Side-chain changes in a minibinder against D-aminoacyl-tRNA deacylase

The starting design is an 81-residue minibinder that lays three helices against D-aminoacyl-tRNA deacylase from Hexamitinae. All structures and binding outcomes here come from computation, not experiment.

Target sequence: MKIVVQRVNEASVTYENTTNSIKKGICVLVGIRTDDFEMDTDYIISKILNMRLWDDGDKTWCKSVMDIDGEILIVSQFTLYGFMKGHKPDFHNSMNNEDSKAMYDKFIEKLKQKWPKVQHGFFGEHMTVHIVNDGPVTIVLDSREEERLEGAEGMAKMGGIKALKGYERHLKAKEAASNKQKSKETQIVSEQNNAPQMETQQVE

Starting binder sequence: GVYFLGYDADNITEEELFKVLYRTNHFLEGFVEDGSPDFAESLRQKFKAFVDALSEENQEITRVYIEEAAKENPDFLYLLQ

Predicted starting complex, target first:
């Protein structure tokens, strides 16, 4: 789930004869990717509410939109997951319209439960958006930030390789302890029966 | 089965498990002390349900992964509680 957050003095969204407006706060453009889950929306909600975009006297970047009793305008923007194929944008990473609508509606509902000063746009409609930046301040955030990097799969594999090496050491220690116990038991049986026995090797 | 981040605990591969752990670490970064305690607790509960449904081997790999990753991100230890 990807957002573009802009600190605003005011913002509004209009469709036909209906306008939803905010004063001081943030305007948030929201794109939903294929395979986004509830955890992606919960992560983004937490970031929207808690990101520190206002100063407190001499202290910079100290206050969230909630700390300043500010307003939030949410505008759906599936084109945030657009990439260029030559000069043509491609949106195949954007969630389909029906599934995206369902996820967007739950996202808005959850956000409004946590903060009452939320306005939103008109999902799937051609909207006019008015934005008066304060600063300006613009933050781009993706809940899948680790996946947008070319090396992200390689970094996941490196972390996993370290974990597997740690796990393999534990298995070798358990196997060595088991073989020592079996060798001790085999020696006791050999001494009782006066017969040599082959030690059974465990296969992984 | 129990799903987490779109993966089934009963049918997860090692590569998929490593992706889940990598992404979960990223989600939790900065949320325990200077984030949303409610988000961190919700993530912990869902993650615990998923890990409890994993094979014994994958549970141990998960524990070792979290301990190693926590050297860079201490917040990840929150998931071992």
């Amino acid at each position: 789930m990807k957002i573009v957050v802009q600190r605003v003095n005011e913002a509004s969204v209009t469709y036909e004869n209906t306008t939803n407006s905010i004063k001081k706060g943030i305007c948030v453009l929201v794109g939903i990717r294929t395979d986004d889950f509830e955890m992606d929306t919960d992560y983004i909600i937490s970031k929207i509410l808690n990101m520190r975009l206002w100063d407190d006297g001499d202290k910079t970047w100290c206050k969230s939109v909630m700390d300043i009793d500010g307003e939030i305008l949410i505008v759906s923007q599936f084109t945030l997951y657009g990439f260029m194929k030559g000069h043509k944008p491609d949106f195949h990473n954007s969630m389909n319209n029906e599934d995206s609508k369902a996820m967007y509606d739950k996202f808005i509902e959850k956000l409004k439960q946590k903060w009452p000063k939320v306005q939103h746009g008109f999902f799937g409609e051609h909207m006019t958006v008015h934005i008066v930046n304060d600063g300006p301040v613009t933050i781009v955030l993706d809940s899948r930030e680790e996946e947008r990097l070319e090396g992200a799969e390689g970094m996941a594999k490196m972390g996993g390789i370290k974990a597997l090496k740690g796990y393999e050491r534990h298995l070798k220690a358990k196997e060595a302890a088991s073989n020592k116990q079996k060798s001790k038991e085999t020696q006791i049986v050999s001494e009782q029966n006066n017969a040599p026995q082959m030690e059974t090797q465990q296969v992984e | 089965g129990v799903y987490f981040l779109g993966y089934d605990a009963d049918n997860i591969t090692e590569e998929e498990l490593f992706k889940v752990l990598y992404r979960t670490n990223h989600f939790l970064e900065g949320f325990v002390e200077d984030g949303s305690p409610d988000f961190a607790e919700s993530l912990r509960q869902k993650f615990k349900a998923f890990v409890d449904a994993l094979s014994e081997e994958n549970q141990e790999i998960t524990r070792v992964y979290i301990e190693e990753a926590a050297k860079e991100n201490p917040d990840f230890l929150y998931l071992l509680q």

Binder helices 1 and 2 cover the target helix bearing Met39 and Tyr43, and helix 1 also runs along the target's Ser143 to Glu146 stretch. Binder helix 3 and the beginning of helix 1 meet a second patch, from target Gly159 to Tyr167. Each step changes the current lead, which at first is this design.

1. F27Y, F31T, D34N and I61V together leave computed binding about level. Binder Tyr27 keeps the packing on target Met39, Tyr43 and Ser143, and its hydroxyl adds a hydrogen bond to target Asp40. Binder Thr31 loses the old ring's contact with target Tyr43 and Lys47, Asn34 gives up the salt bridge to target Arg52, and Val61 no longer reaches target Tyr167. Gains and losses may cancel, and none of the changes is kept.

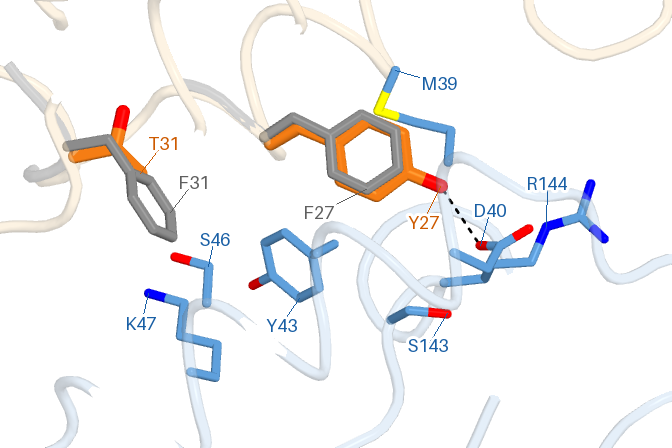
F27Y and F31T near target Met39, Asp40, Tyr43 and Lys47, with old side chains gray, new ones orange and target residues blue. Only one of the repeated predictions is pictured each time, with dashes for its possible hydrogen bonds; the text follows the consensus of the predictions, so the two can differ.

2. With F31Y and L43Y, predicted affinity is lower. The variant cannot be placed reliably, so its contacts are unknown. In the lead, binder Leu43 on helix 2 rests on target Met39, where a bulky tyrosine may fit poorly, though F31Y could also contribute.

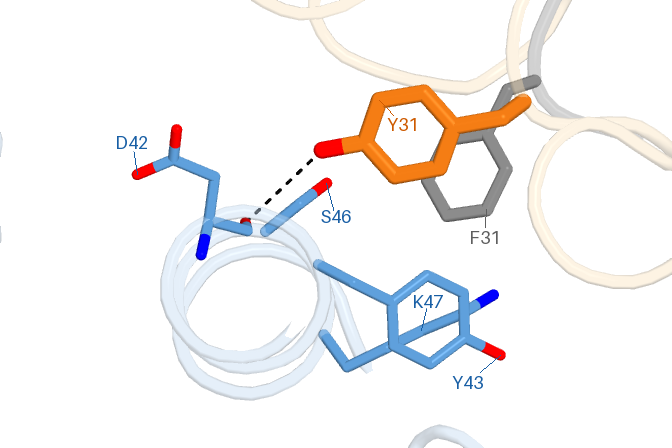
F31Y beside target Asp42, Tyr43, Ser46 and Lys47.

3. F31Y paired with F39K ranks about the same as the lead and is not kept. The binder shifts, and its Tyr31 leaves target Tyr43 and Lys47 to touch Met39 and hydrogen-bond to Asp42. Binder Lys39 trades broad aromatic packing for a salt bridge to target Asp42, but sits near the like charge of target Lys110. Tyrosine can evidently be accommodated at 31, which points toward L43Y as the difficulty in step 2.

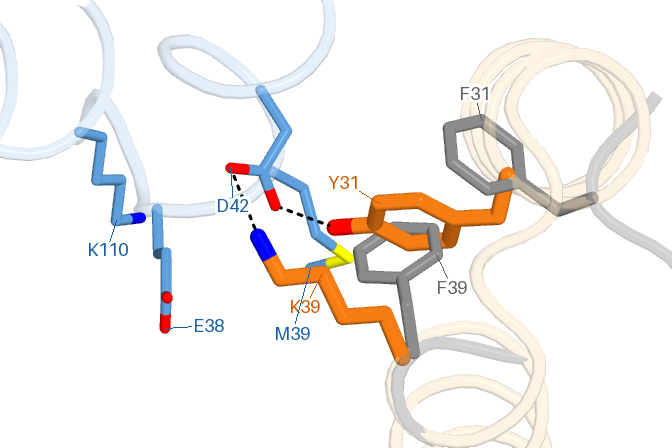
F39K and F31Y near target Met39, Asp42 and Lys110, with the old binder laid onto the new pose.

4. Computed binding goes down with E14V and D34Y, and no dependable pose emerges. Both are helix 1 positions: binder Glu14 lies on target Leu164, and binder Asp34 pairs with target Arg52. Asparagine at 34 was tolerated, so tyrosine's bulk or valine's weak preference for helices seems a likelier cause than the lost charge.

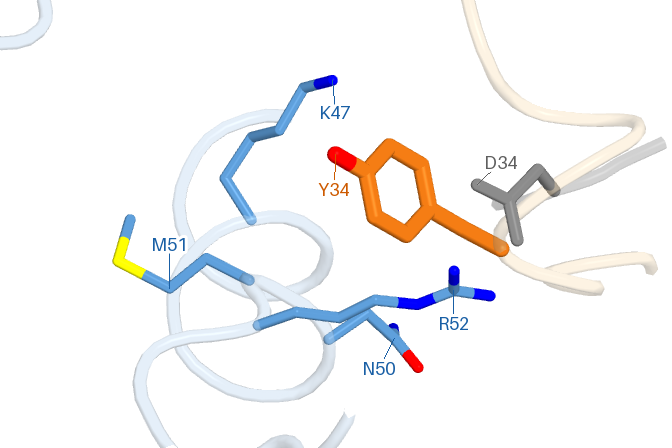
D34Y near target Lys47, Asn50 and Arg52.

5. The combination E14W, F39Q, E57L and V64Y ranks lower, with an uncertain placement. It removes the binder's Phe39 ring from target Met39 and Tyr43, puts large aromatics where the lead meets target Leu164 and Ala163, and replaces a glutamate lying on target Tyr167. No single change can be blamed.

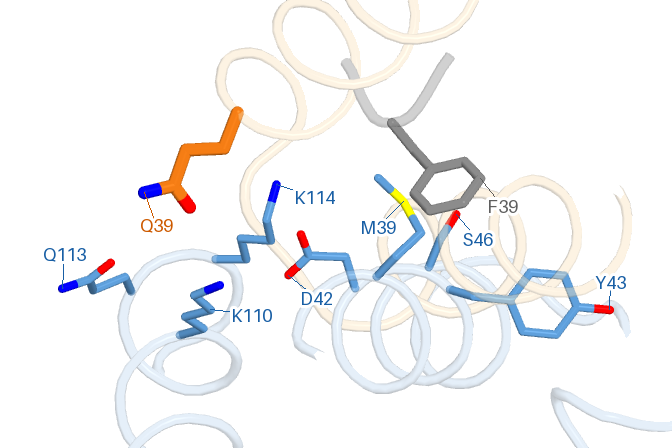
F39Q near target Met39, Asp42, Tyr43 and Ser46, with the variant laid onto the earlier design's pose.

6. H26R and L43V leave predicted affinity essentially unchanged, and the lead stays. Binder Arg26 only grazes target Glu145, on which the histidine packed, so the opposite charges yield no steady pairing. Binder Val43 still touches target Met39, suggesting that a smaller aliphatic side chain is enough there.

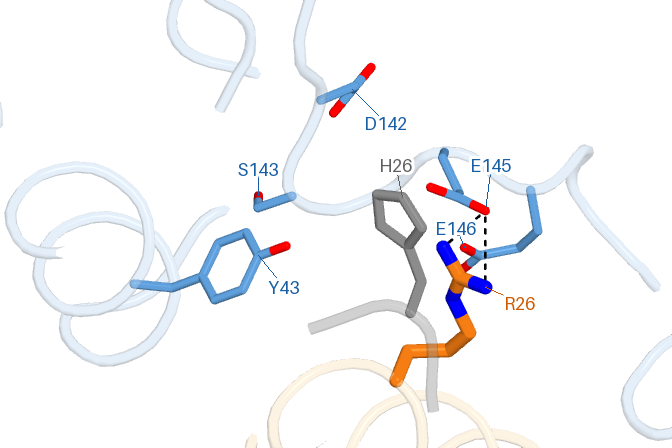
H26R near target Tyr43, Ser143, Glu145 and Glu146.

7. After F18L and F31W, computed binding goes down and the pose is unresolved. Binder Phe18 on helix 1 covers target Gly160 and Leu164, and leucine may fill that space less well than a flat ring. Tryptophan, the largest residue tried at 31, could also crowd target Tyr43.

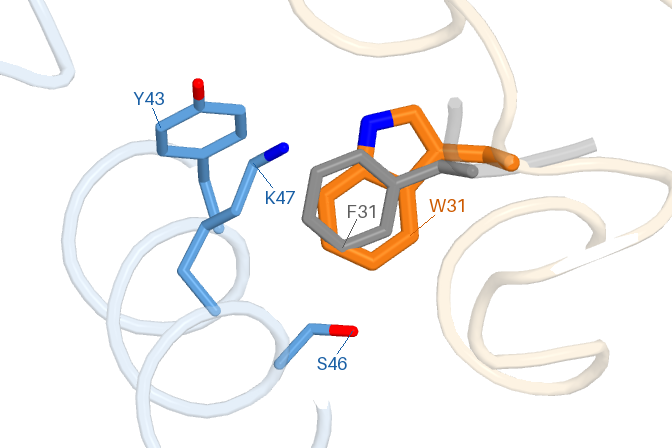
F31W beside target Tyr43, Ser46 and Lys47.

8. Predicted affinity is lower for Y22F with Y65Q, which gives no trustworthy pose. Binder Tyr22 on helix 1 packs on target Glu146, Met155 and Ala156, while binder Tyr65 on helix 3 lies over target Gly159, Gly160 and Ala163. Glycines leave backbone exposed for a ring to rest on, so glutamine may be a poor substitute. The lost hydroxyl at 22 may matter too.

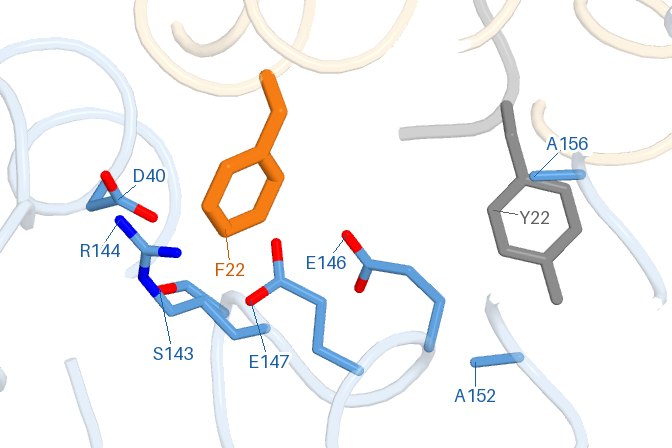
Y22F near target Arg144, Glu146 and Ala156, with the variant laid onto the earlier design's pose.

9. F27R with R63K ranks lower, and the binder finds no clear position. Its Arg63 on helix 3 only brushes target His170, and lysine preserves the charge. F27R is the likelier cause, since it removes a ring from target Met39 and Tyr43 that the tolerated tyrosine retained.

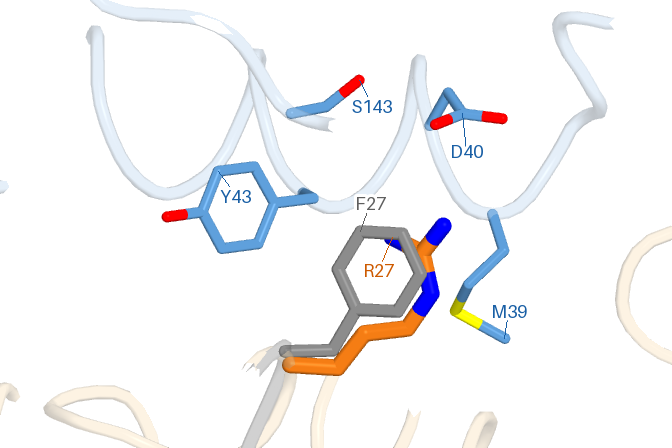
F27R near target Met39, Asp40, Tyr43 and Ser143, with the variant laid onto the earlier design's pose.

10. With E14L and K19R, computed binding goes up, and this becomes the current lead. The binder's Lys19 salt bridge to target Glu153 gives way to an Arg19 hydrogen bond with the target's Leu149 backbone, plus packing on Met158. Binder Phe18 spreads onto target Met155 and Ala163, and binder Glu15 reaches Met155. Binder Leu14 only skims target Leu164, so arginine's reach looks the better explanation, though it is not tested alone.

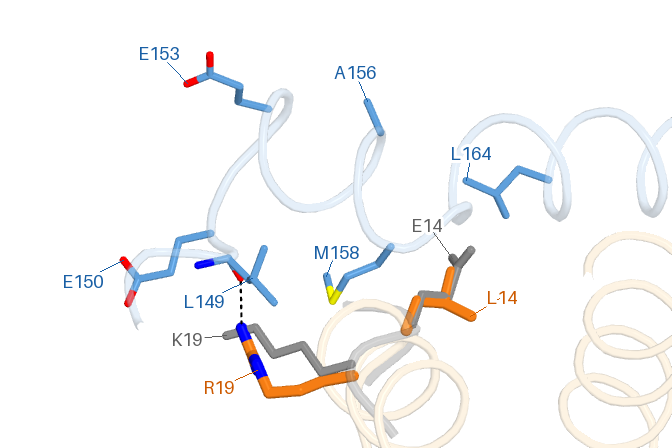
K19R and E14L near target Leu149, Glu153, Met158 and Leu164.

11. E60V and Y65F rank lower than the new lead. Binder Val60 keeps the glutamate's contacts with target Tyr167 and His170. Binder Phe65 still covers target Gly159 and Ala163 but lacks the hydroxyl that bonded to the target's Met158 backbone, and binder Arg19 loses its contacts as well. Together with step 8, this suggests that position 65 needs both ring and hydroxyl.

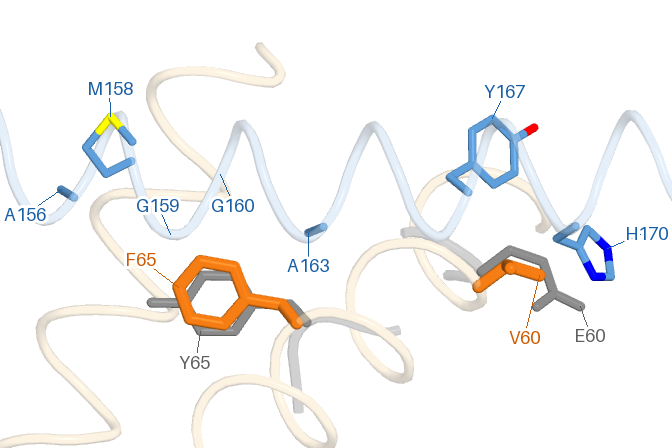
Y65F and E60V near target Met158, Gly159, Ala163, Tyr167 and His170.

12. For S36N with A69R, predicted affinity is far higher, and both are carried forward. In the loop after helix 1, binder Ser36 hardly reached target Ser46 and Asn50, whereas the longer Asn36 hydrogen-bonds to Ser46. Binder His26 gains target Tyr43, and binder Phe31 trades target Lys47 for Met39 and Asp42. Position 69 on helix 3 has no steady contact before or after. A better-seated helix 1 is plausible, but the contacts do not fully explain so large a gain.

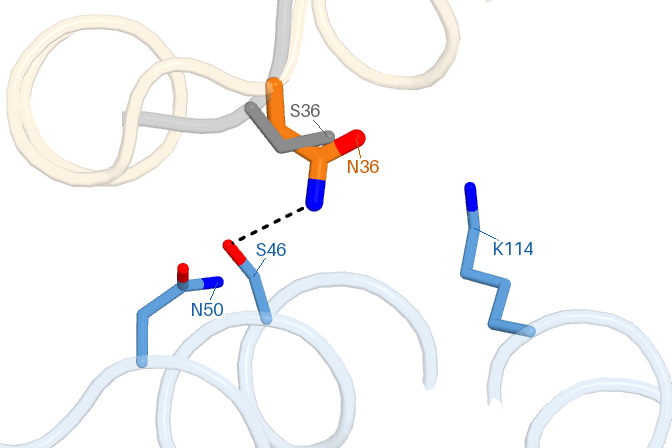
S36N near target Ser46, Asn50 and Lys114.

13. Adding E29K, S42N, V64F and F76Y makes computed binding go up, and all join the current lead. Binder Val64 touched target Ala163 and Gly166, while Phe64 extends over Gly166, Tyr167 and His170, a surface suited to an aromatic ring. Binder Lys29 and Tyr76 make no lasting contact, and Asn42 only brushes target Met39 and Asp42. V64F is thus the likeliest contributor, though the similar V64Y was part of the lower-ranking set in step 5.

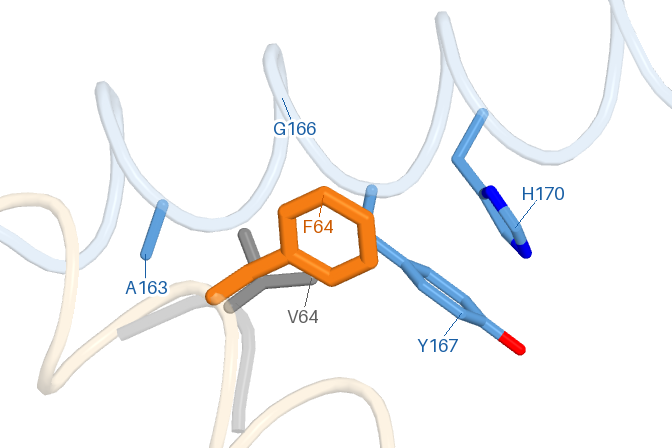
V64F against target Ala163, Gly166, Tyr167 and His170.

14. The variant with R19E and F64V ranks lower. Binder Glu19 still touches target Met158 but loses the bond to the Leu149 backbone, as expected when a hydrogen-bond donor becomes an acceptor. Binder Val64 keeps target Gly166 and Tyr167 but falls short of His170. A new salt bridge from binder Glu68 to target Arg169 apparently does not compensate.

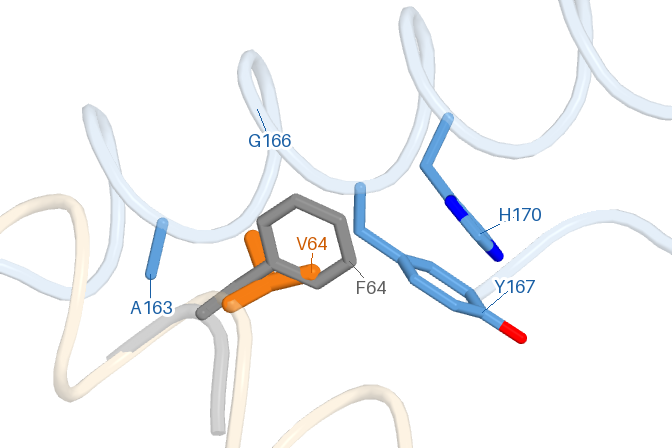
F64V against target Ala163, Gly166, Tyr167 and His170.

15. Computed binding goes down with F18D and E57S. Binder Phe18 spanned target Met155, Met158, Gly160, Ala163 and Leu164, whereas Asp18 touches only Ile161 and Leu164, and neighboring binder Arg19 loses its hold. A short, charged side chain probably suits this nonpolar patch badly. Binder Ser57 also loses the glutamate's packing on target Tyr167.

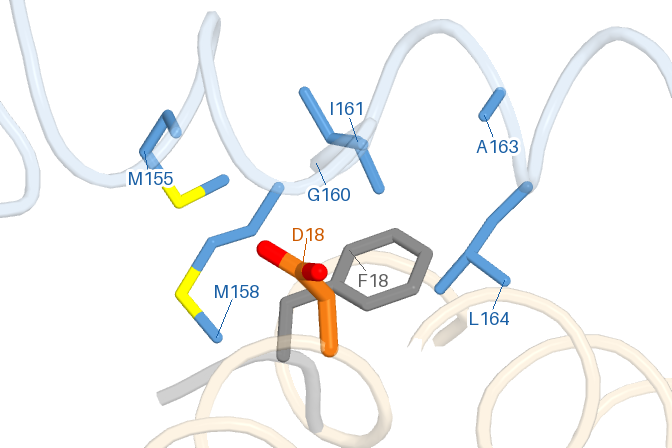
F18D near target Met155, Met158, Gly160, Ile161, Ala163 and Leu164.

The best design is the one from step 13, carrying E14L, K19R, E29K, S36N, S42N, V64F, A69R and F76Y. It ranks far higher than the start, and its interface is predicted with confidence.

Final binder sequence: GVYFLGYDADNITLEELFRVLYRTNHFLKGFVEDGNPDFAENLRQKFKAFVDALSEENQEITRFYIEERAKENPDYLYLLQ

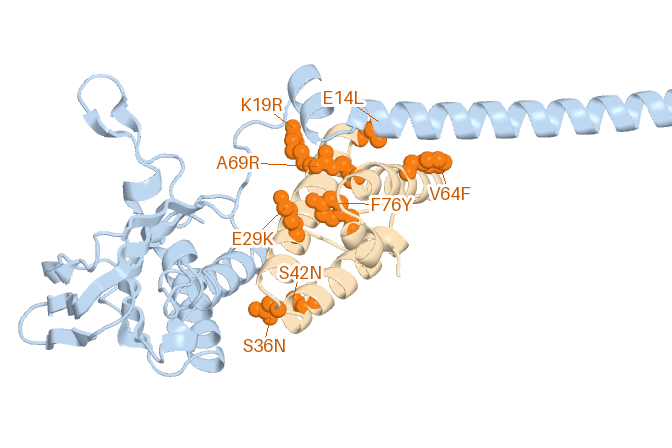
The whole final complex, with the target pale blue, the binder pale orange and side chains that differ from the start as orange spheres.

The predictions favor a binder that covers both target patches with aromatic rings and adds well-placed hydrogen bonds, although every change was tested alongside others. On the patch from target Met155 to His170, they favor phenylalanine at binder positions 18 and 64, tyrosine at 65 bonding to the target's Met158 backbone, and arginine at 19 bonding to its Leu149 backbone. Binder Tyr22 and the glutamates at 57 and 60 are best retained.

Around target Met39 and Tyr43, they favor phenylalanine or tyrosine at binder position 27, leucine or valine at 43, and asparagine at 36 near target Ser46. Binder positions 31 and 39 are phenylalanines in the best design but tolerate some substitution. The changes to avoid, on these predictions, are smaller side chains at binder position 18, an acid at 19, arginine at 27, large aromatics at 14, 34 or 43, and anything that removes the ring or hydroxyl at 65.